# Side-chain changes in a nanobody against a bacterial isomerase

The starting design is a nanobody with no reliably predicted position on its target, 5-carboxymethyl-2-hydroxymuconate isomerase from Acidimicrobiales, so its contacts cannot be assigned. All structures and rankings here come from computation, not from measurement.

Target sequence: MPHITIEFSANTCSTMGGPTDIDGLVDAVHDAAISSGLASVDALRTRAVGRNHVAIADRHADNRFIAVIARIGPGRSTEQKKQLADVLIDAVEGFIGVEAASTTMLSSEVQEIESEFRVNRNGVRDRMIERNGG

Starting design: QWQLVESGGGLVQAGGSLRLSCTASGFTREIYSNGWYRQTAGNEREWVAFIIKSGNTFYADSVKGRFTISRDNAKNTVYLQMNSLKPEDTAVYYCAALAYPDGRPYGLYRYWGQGTPVTVSS

Modelled complex:
């Protein structure tokens, strides 16, 4: 059930004159989460959402933010959740590079949702089995 | 059949360096990502570093700034350059590849090498 949301100030996006290819960022975060072993490819959904109306710290025009939120089901240890948060923020930082990171507020967080408060109906898993099965 | 063959382990003095290598062969499906794990006696295997398709690299906090993972796609080989080694780095190091298995209905599977021992003496 993992959901990853990358929320960013719009001045991050390359199509808005910023330094970052957002589709590439989504791919890097998605792949990192799967490669860590803390998210299953058949359930992971990663998306980005830009924010046009922001105030960031002292409001300097170069200020940016990128915040990553992972919502997961139960069953992972405290250490695994900490590792996931670390992998996510490192994926963002590694993708955007040192220069962009120097003017960007980065954060990650992991939110756990109890089973009784979530519902999943996942036809994509069946399609993946058909495409990868023999 | 698939293989992951590690090399480069051994005995080294604290502060020294080692370079581990892992060559992949016989995989019929594309390797999704590569990594290195390590294990000390009586403990679970912990990841040390991994590299994803884009080339981005990820490190456990305990090795950041000292270890570097890299990949040579032409040779199907992944490297772990280990600098400024400490006695705490003593472990069996395992190469890992994440790939879709042949004949399985779904899911990525993590394949393991046999491990290469690294001992860092004080």
């Amino acid at each position: 059930m993992p959901h990853i949301t990358i929320e960013f100030s719009a001045n991050t996006c390359s199509t808005m004159g910023g330094p970052t290819d957002i589709d590439g960022l989504v791919d890097a975060v998605h792949d990192a989460a799967i490669s860590s072993g803390l998210a299953s490819v058949d359930a992971l959904r990663t998306r980005a959402v830009g924010r046009n109306h922001v105030a960031i710290a002292d409001r300097h025009a170069d200020n940016r933010f990128i915040a990553v939120i992972a919502r997961i089901g139960p069953g992972r240890s405290t250490e695994q959740k900490k590792q996931l948060a670390d992998v996510l923020i490192d994926a963002v930082e590694g993708f955007i590079g040192v220069e962009a990171a120097s003017t960007t507020m980065l954060s990650s967080e992991v939110q756990e949702i109890e089973s009784e408060f979530r519902v999943n109906r996942n036809g994509v898993r069946d399609r993946m089995i058909e495409r990868n099965g023999g | 059949q698939w293989q992951l063959v590690e090399s480069g382990g051994g005995l080294v003095q604290a502060g020294g360096s080692l370079r581990l290598s892992c060559t992949a062969s016989g995989f019929t499906r594309e390797i999704y990502s590569n990594g290195w794990y390590r294990q000390t006696a009586g403990n679970e295997r912990e990841w040390v570093a991994f590299i994803i398709k884009s080339g981005n690299t990820f490190y456990a906090d305990s090795v950041k700034g000292r270890f570097t993972i890299s990949r040579d796609n032409a040779k199907n080989t992944v490297y772990l350059q280990m600098n400024s080694l400490k006695p705490e780095d003593t472990a069996v190091y395992y190469c890992a590849a994440l790939a879709y298995p042949d004949g399985r209905p779904y899911g990525l599977y993590r394949y393991w090498g046999q491990g290469t021992p690294v001992t860092v003496s004080s």

Numbering is sequential along each chain and follows no antibody scheme. All changes lie in the binder's loops, CDR1 to CDR3. Each variant is built on the best design so far and compared with it.

## 1. Phe58Met + Pro105Tyr

CDR2 trades an aromatic ring for flexible methionine, while CDR3 gains a tyrosine. The variant ranks lower than the start. It has no dependable placement either, so contacts cannot explain the loss.

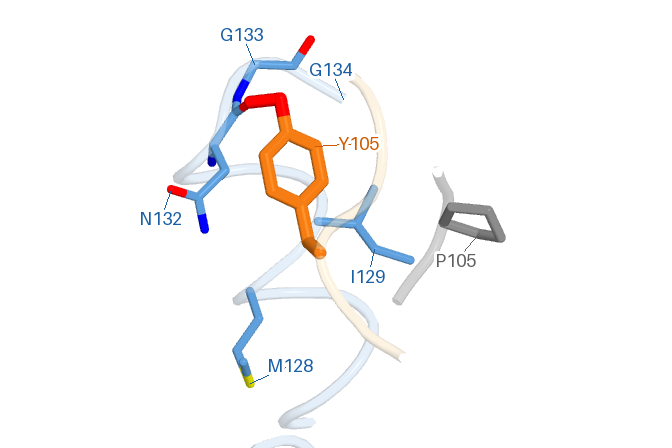
Pro105Tyr, with the old binder laid onto the new pose, showing the old side chain in gray, the new in orange, and target Met128, Ile129 and Asn132 in blue. The close-ups each come from a single predicted structure, whose polar contacts are dashed; the text goes by what most predictions agree on, which may be fewer bonds.

## 2. Asn56Phe + Phe58Asn + Pro105Gly + Arg110Asp

Asparagine and phenylalanine exchange places in CDR2, while CDR3 loses a proline and reverses a charge. The set is computed to be unfavorable, and the binder's position stays uncertain.

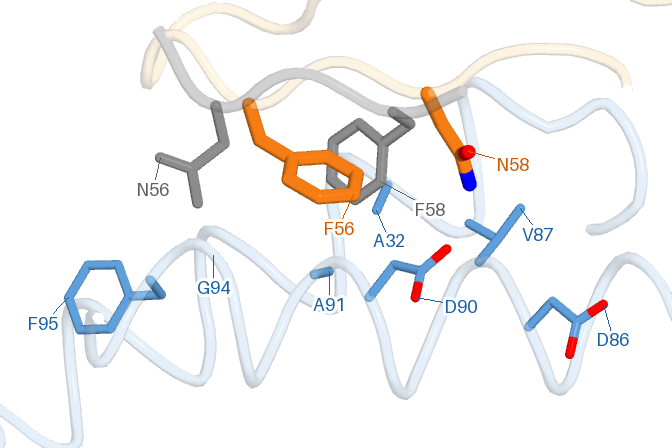
Asn56Phe and Phe58Asn, with target Ala32, Val87, Asp90 and Ala91.

## 3. Ser33His + Phe50Thr + Arg104Thr + Arg110Ala

This variant enlarges a CDR1 serine, shrinks a CDR2 phenylalanine and removes two positive charges from CDR3. These changes are expected to hurt. No trustworthy interface emerges to show which matters.

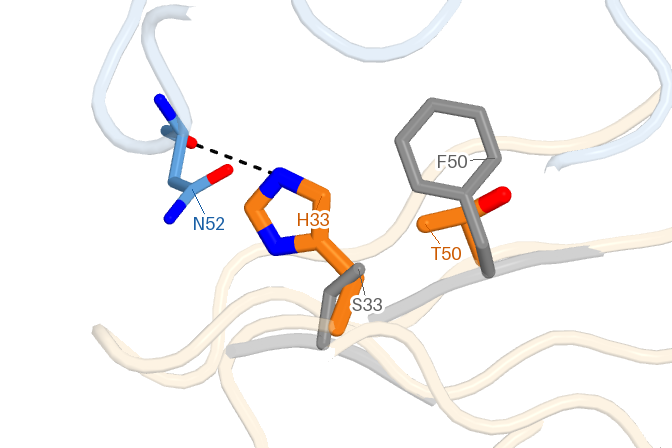
Phe50Thr and Ser33His, with target Asn52 and the old binder overlaid on the new pose.

## 4. Tyr32Pro + Asn56Phe + Phe58Tyr + Pro105Gly

Backbone-restricting proline enters CDR1 and leaves a CDR3 position, and CDR2 becomes more aromatic. The result is expected to be a weaker binder than the start, with its site unresolved.

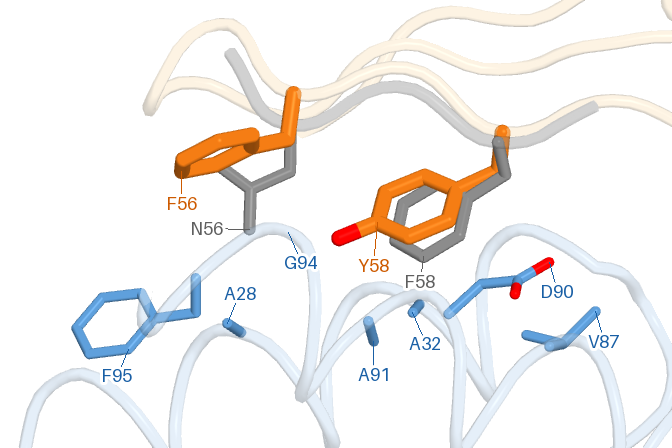
Phe58Tyr and Asn56Phe, with target Ala32, Val87, Asp90 and Ala91.

## 5. Arg29Leu + Ile52Leu

Leucine replaces a charged residue in CDR1 and its own isomer in CDR2. The pair ranks lower, and the modelled complex is too uncertain to suggest why.

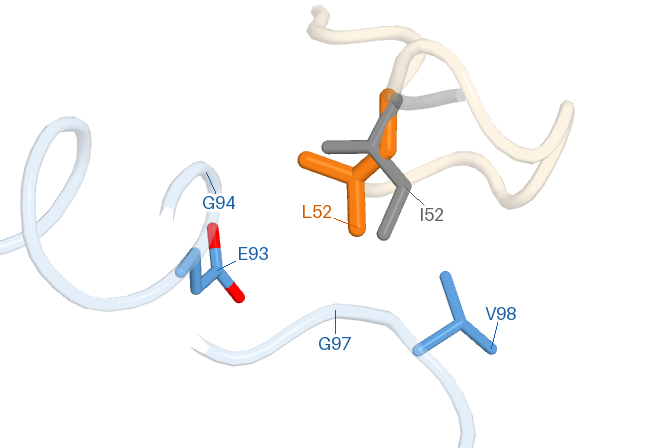
Ile52Leu, with target Glu93, Gly94, Gly97 and Val98 and the old binder overlaid on the new pose.

## 6. Pro105Trp + Leu108Phe

Two aliphatic CDR3 residues become larger aromatics. This is computed to be unfavorable. The added nonpolar surface does not settle the binder on a site.

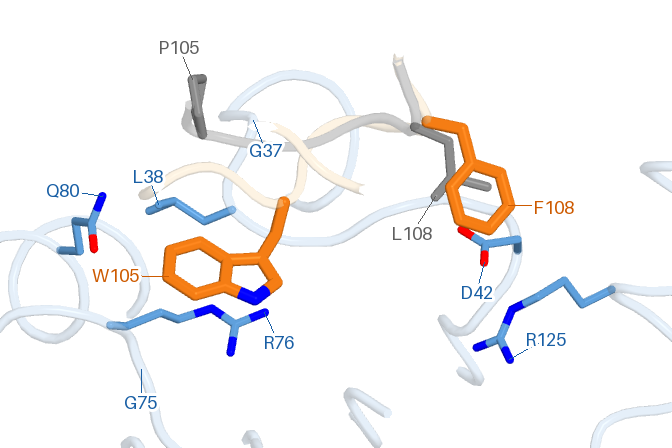
Pro105Trp and Leu108Phe, with target Gly37, Asp42 and Arg125 and the old binder overlaid on the new pose.

## 7. Leu98Gln + Arg104Thr

Neutral polar side chains replace a hydrophobic and a charged residue in CDR3. Weaker binding is expected, though no reliable contacts account for it.

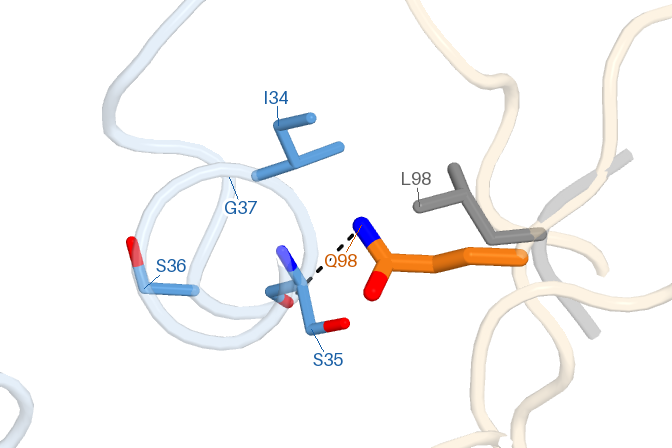
Leu98Gln, with target Ile34, Ser35, Ser36 and Gly37.

## 8. Phe50Thr + Asn56Ser + Tyr100Lys + Tyr106Gly

CDR2 and CDR3 together lose three aromatic rings, and an asparagine shortens to serine. The combination ranks lower than the start and leaves the docking undefined.

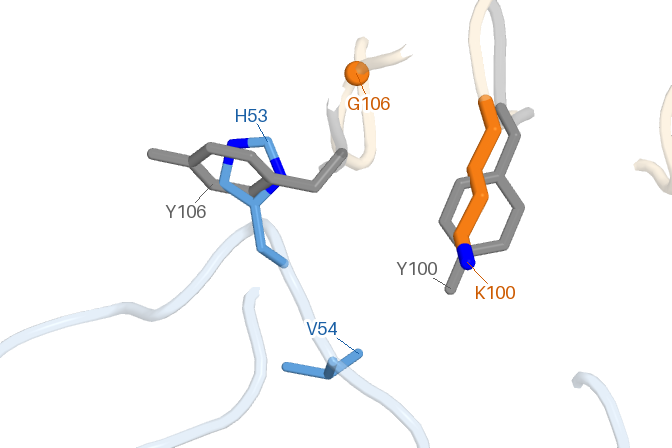
Tyr106Gly and Tyr100Lys, with target His53 and Val54 and the old binder overlaid on the new pose.

## 9. Leu98Ile + Pro105Thr + Leu108Gly + Arg110His

These changes alter branching, flexibility and charge along CDR3. Together they are expected to hurt. Without a credible placement, the cause remains open.

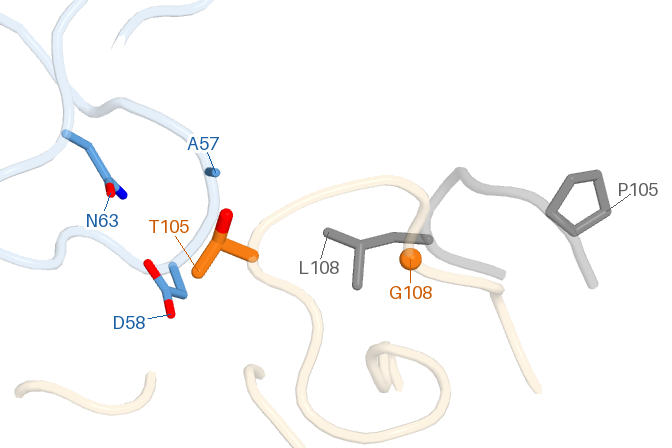
Pro105Thr and Leu108Gly, with target Ala57, Asp58 and Asn63 and the old binder overlaid on the new pose.

## 10. Ile52Ala + Phe58Gln

One hydrophobic CDR2 side chain is trimmed and another becomes polar. The pair is computed to be unfavorable, with no interpretable interface, and the start remains the best design so far.

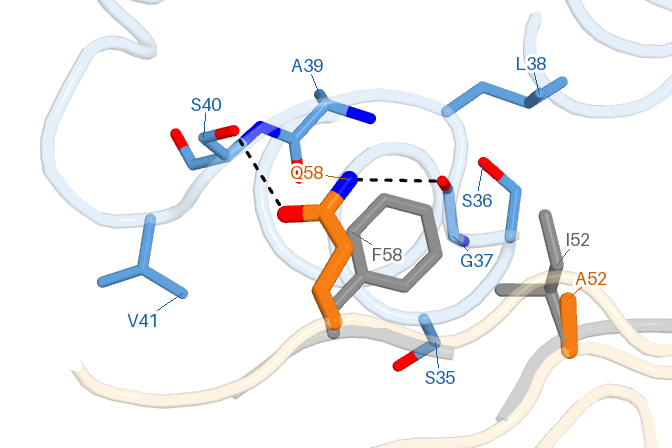
Phe58Gln and Ile52Ala, with target Ser35 through Val41 and the old binder overlaid on the new pose.

## 11. Arg104Tyr + Tyr106Leu

In CDR3, a charged residue becomes aromatic and an aromatic one becomes aliphatic. The variant ranks higher, and both changes are carried forward.

The binder now has a defined position. Its Leu106 rests against target Arg125 and Ile129, while its Tyr104 makes no consistent contact. Leucine plausibly suits the isoleucine and the nonpolar stem of the arginine on this helix, but removing the binder's charge at 104 may also contribute.

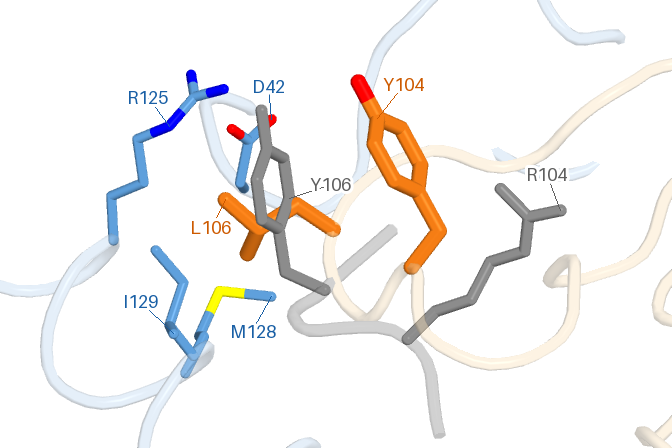
Tyr106Leu and Arg104Tyr, with target Asp42, Arg125, Met128 and Ile129.

## 12. Pro105Ser + Arg110Lys

In CDR3, Pro105 lies against target Ile129 and Asn132, and Arg110 grazes target Ser36 and Gly37. Replacing them leaves the ranking about level, and neither change is kept.

Binder Ser105 only brushes target Asn132 and binder Lys110 has no stable partner, but binder Tyr104 now meets target Gly133 and Gly134. The lost and gained contacts may offset each other.

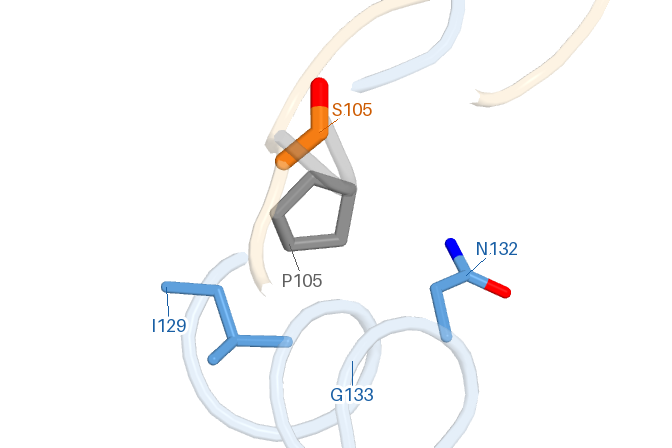
Pro105Ser, with target Ile129, Asn132 and Gly133.

## 13. Ser33Tyr + Leu98Thr + Pro105Tyr + Arg110Ser

Ser33 in CDR1 lightly touches target Ser35. In CDR3, Leu98 sits against target Ile34 and Ser35, Pro105 against target Ile129 and Asn132, and Arg110 just reaches target Ser36 and Gly37. The variant is expected to be a far weaker binder and is dropped.

The defined placement is lost. Tyrosine at binder position 33 may crowd target Ser35, and threonine at 98 may remove useful packing, although no change is tested alone.

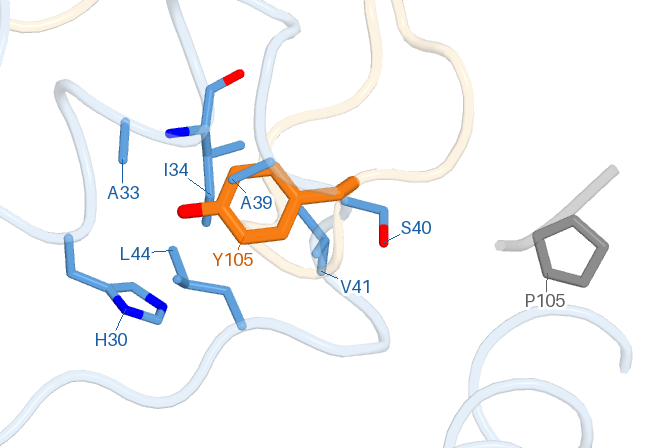
Pro105Tyr, with target His30, Ile34, Val41 and Leu44 and the variant overlaid on the earlier design's pose.

## 14. Ile52Thr + Gly103Ser

Ile52 in CDR2 makes marginal contact with target Ser35, and Gly103 in CDR3 has no regular partner. The pair is computed to be strongly favorable and is carried forward.

Binder Thr52 and Tyr32 now both pack against target Ser35, while binder Ser103 makes no lasting contact. The smaller, more polar threonine may let this serine sit closer, though an effect of Ser103 on loop shape cannot be excluded.

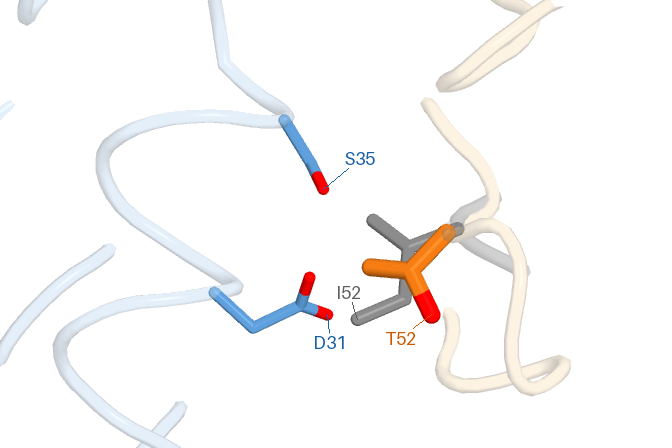
Ile52Thr, with target Asp31 and Ser35.

## 15. Tyr109Glu + Arg110Phe

In CDR3 of the best design so far, Tyr109 has no persistent target contact, and Arg110 hydrogen-bonds to the backbone of target Ser36. The changes are expected to help, and both are kept.

Binder Phe110 gives up the hydrogen bond and lies on target Gly37, whose lack of a side chain may let the ring approach the backbone. Binder Glu109 finds no steady partner, so contacts do not explain any part it plays.

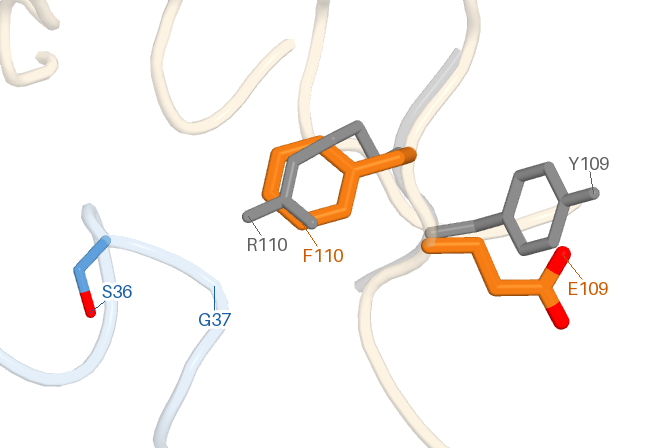
Arg110Phe and Tyr109Glu, with target Ser36 and Gly37.

## 16. Asn56Phe + Phe58Tyr + Pro101Ser + Pro105Gly

Phe58 in CDR2 covers target Ala32, Val87, Asp90 and Ala91, and Pro105 in CDR3 now only grazes target Asn132. Binder Asn56 and Pro101 make no consistent contact. The variant ranks higher, and its changes are retained.

Binder Tyr58 covers the same patch, while Phe56 and Ser101 gain no steady partners. Binder Gly105 brushes target Val41, Met128 and Asn132. Beside it, Tyr104 gains packing against target Ile129 and a backbone hydrogen bond to target Asn132, and Leu106 reaches target Asp42. Losing two prolines may let CDR3 fit the helix more closely. Three of these changes also appear in the lower-ranking variant 4, so their value probably depends on the surrounding sequence.

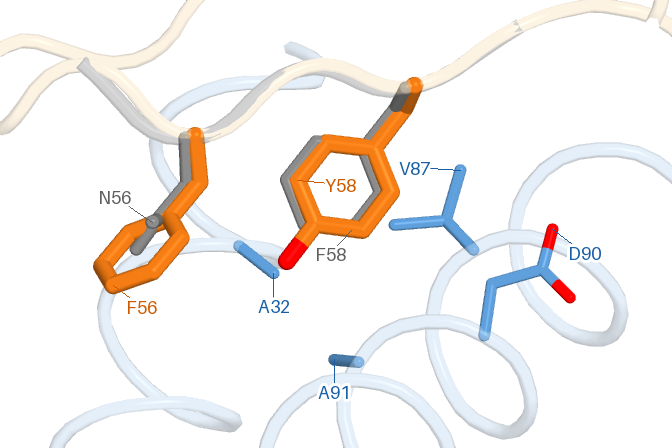
Phe58Tyr and Asn56Phe, with target Ala32, Val87, Asp90 and Ala91.

## The resulting design

Variant 16 is the best design overall, combining its own changes with those of variants 11, 14 and 15. It ranks far higher than the start, and its interface is predicted with confidence.

Final design: QWQLVESGGGLVQAGGSLRLSCTASGFTREIYSNGWYRQTAGNEREWVAFITKSGFTYYADSVKGRFTISRDNAKNTVYLQMNSLKPEDTAVYYCAALAYSDSYGLGLEFYWGQGTPVTVSS

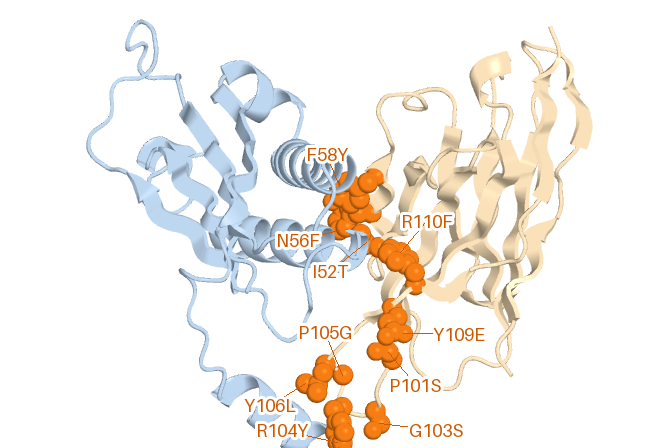
The whole final complex, with the target in pale blue, the binder in pale orange and side chains that differ from the start as orange spheres.

## What this target wants from a binder

The predictions favor enclosing the helix end around target Ser35. Small polar residues, binder Ser33 and Thr52, sit against it, with Ser33 hydrogen-bonding to its backbone. Larger binder residues Tyr32, Phe50 and Leu98 pack around it, and Tyr32 also hydrogen-bonds to target Asp31. Hydrophobic binder Leu98 and Phe110 cover target Gly37.

Around target Val87, the modelled interface uses aromatic rings: binder Trp47, Phe50 and Tyr58. Binder Lys64 forms a salt bridge with target Asp90, whereas binder Asp61 lies near target Asp86, a possible repulsion that no variant tests.

On the target helix spanning Arg125 to Asn132, the predictions favor a CDR3 with aromatic Tyr104, flexible Gly105 and aliphatic Leu106.

They disfavor combinations that put bulky rings at binder positions 33 or 105, polar residues at 98, or nonaromatic residues at 50 or 58. Because every variant carries several changes, these preferences remain inferences rather than isolated effects.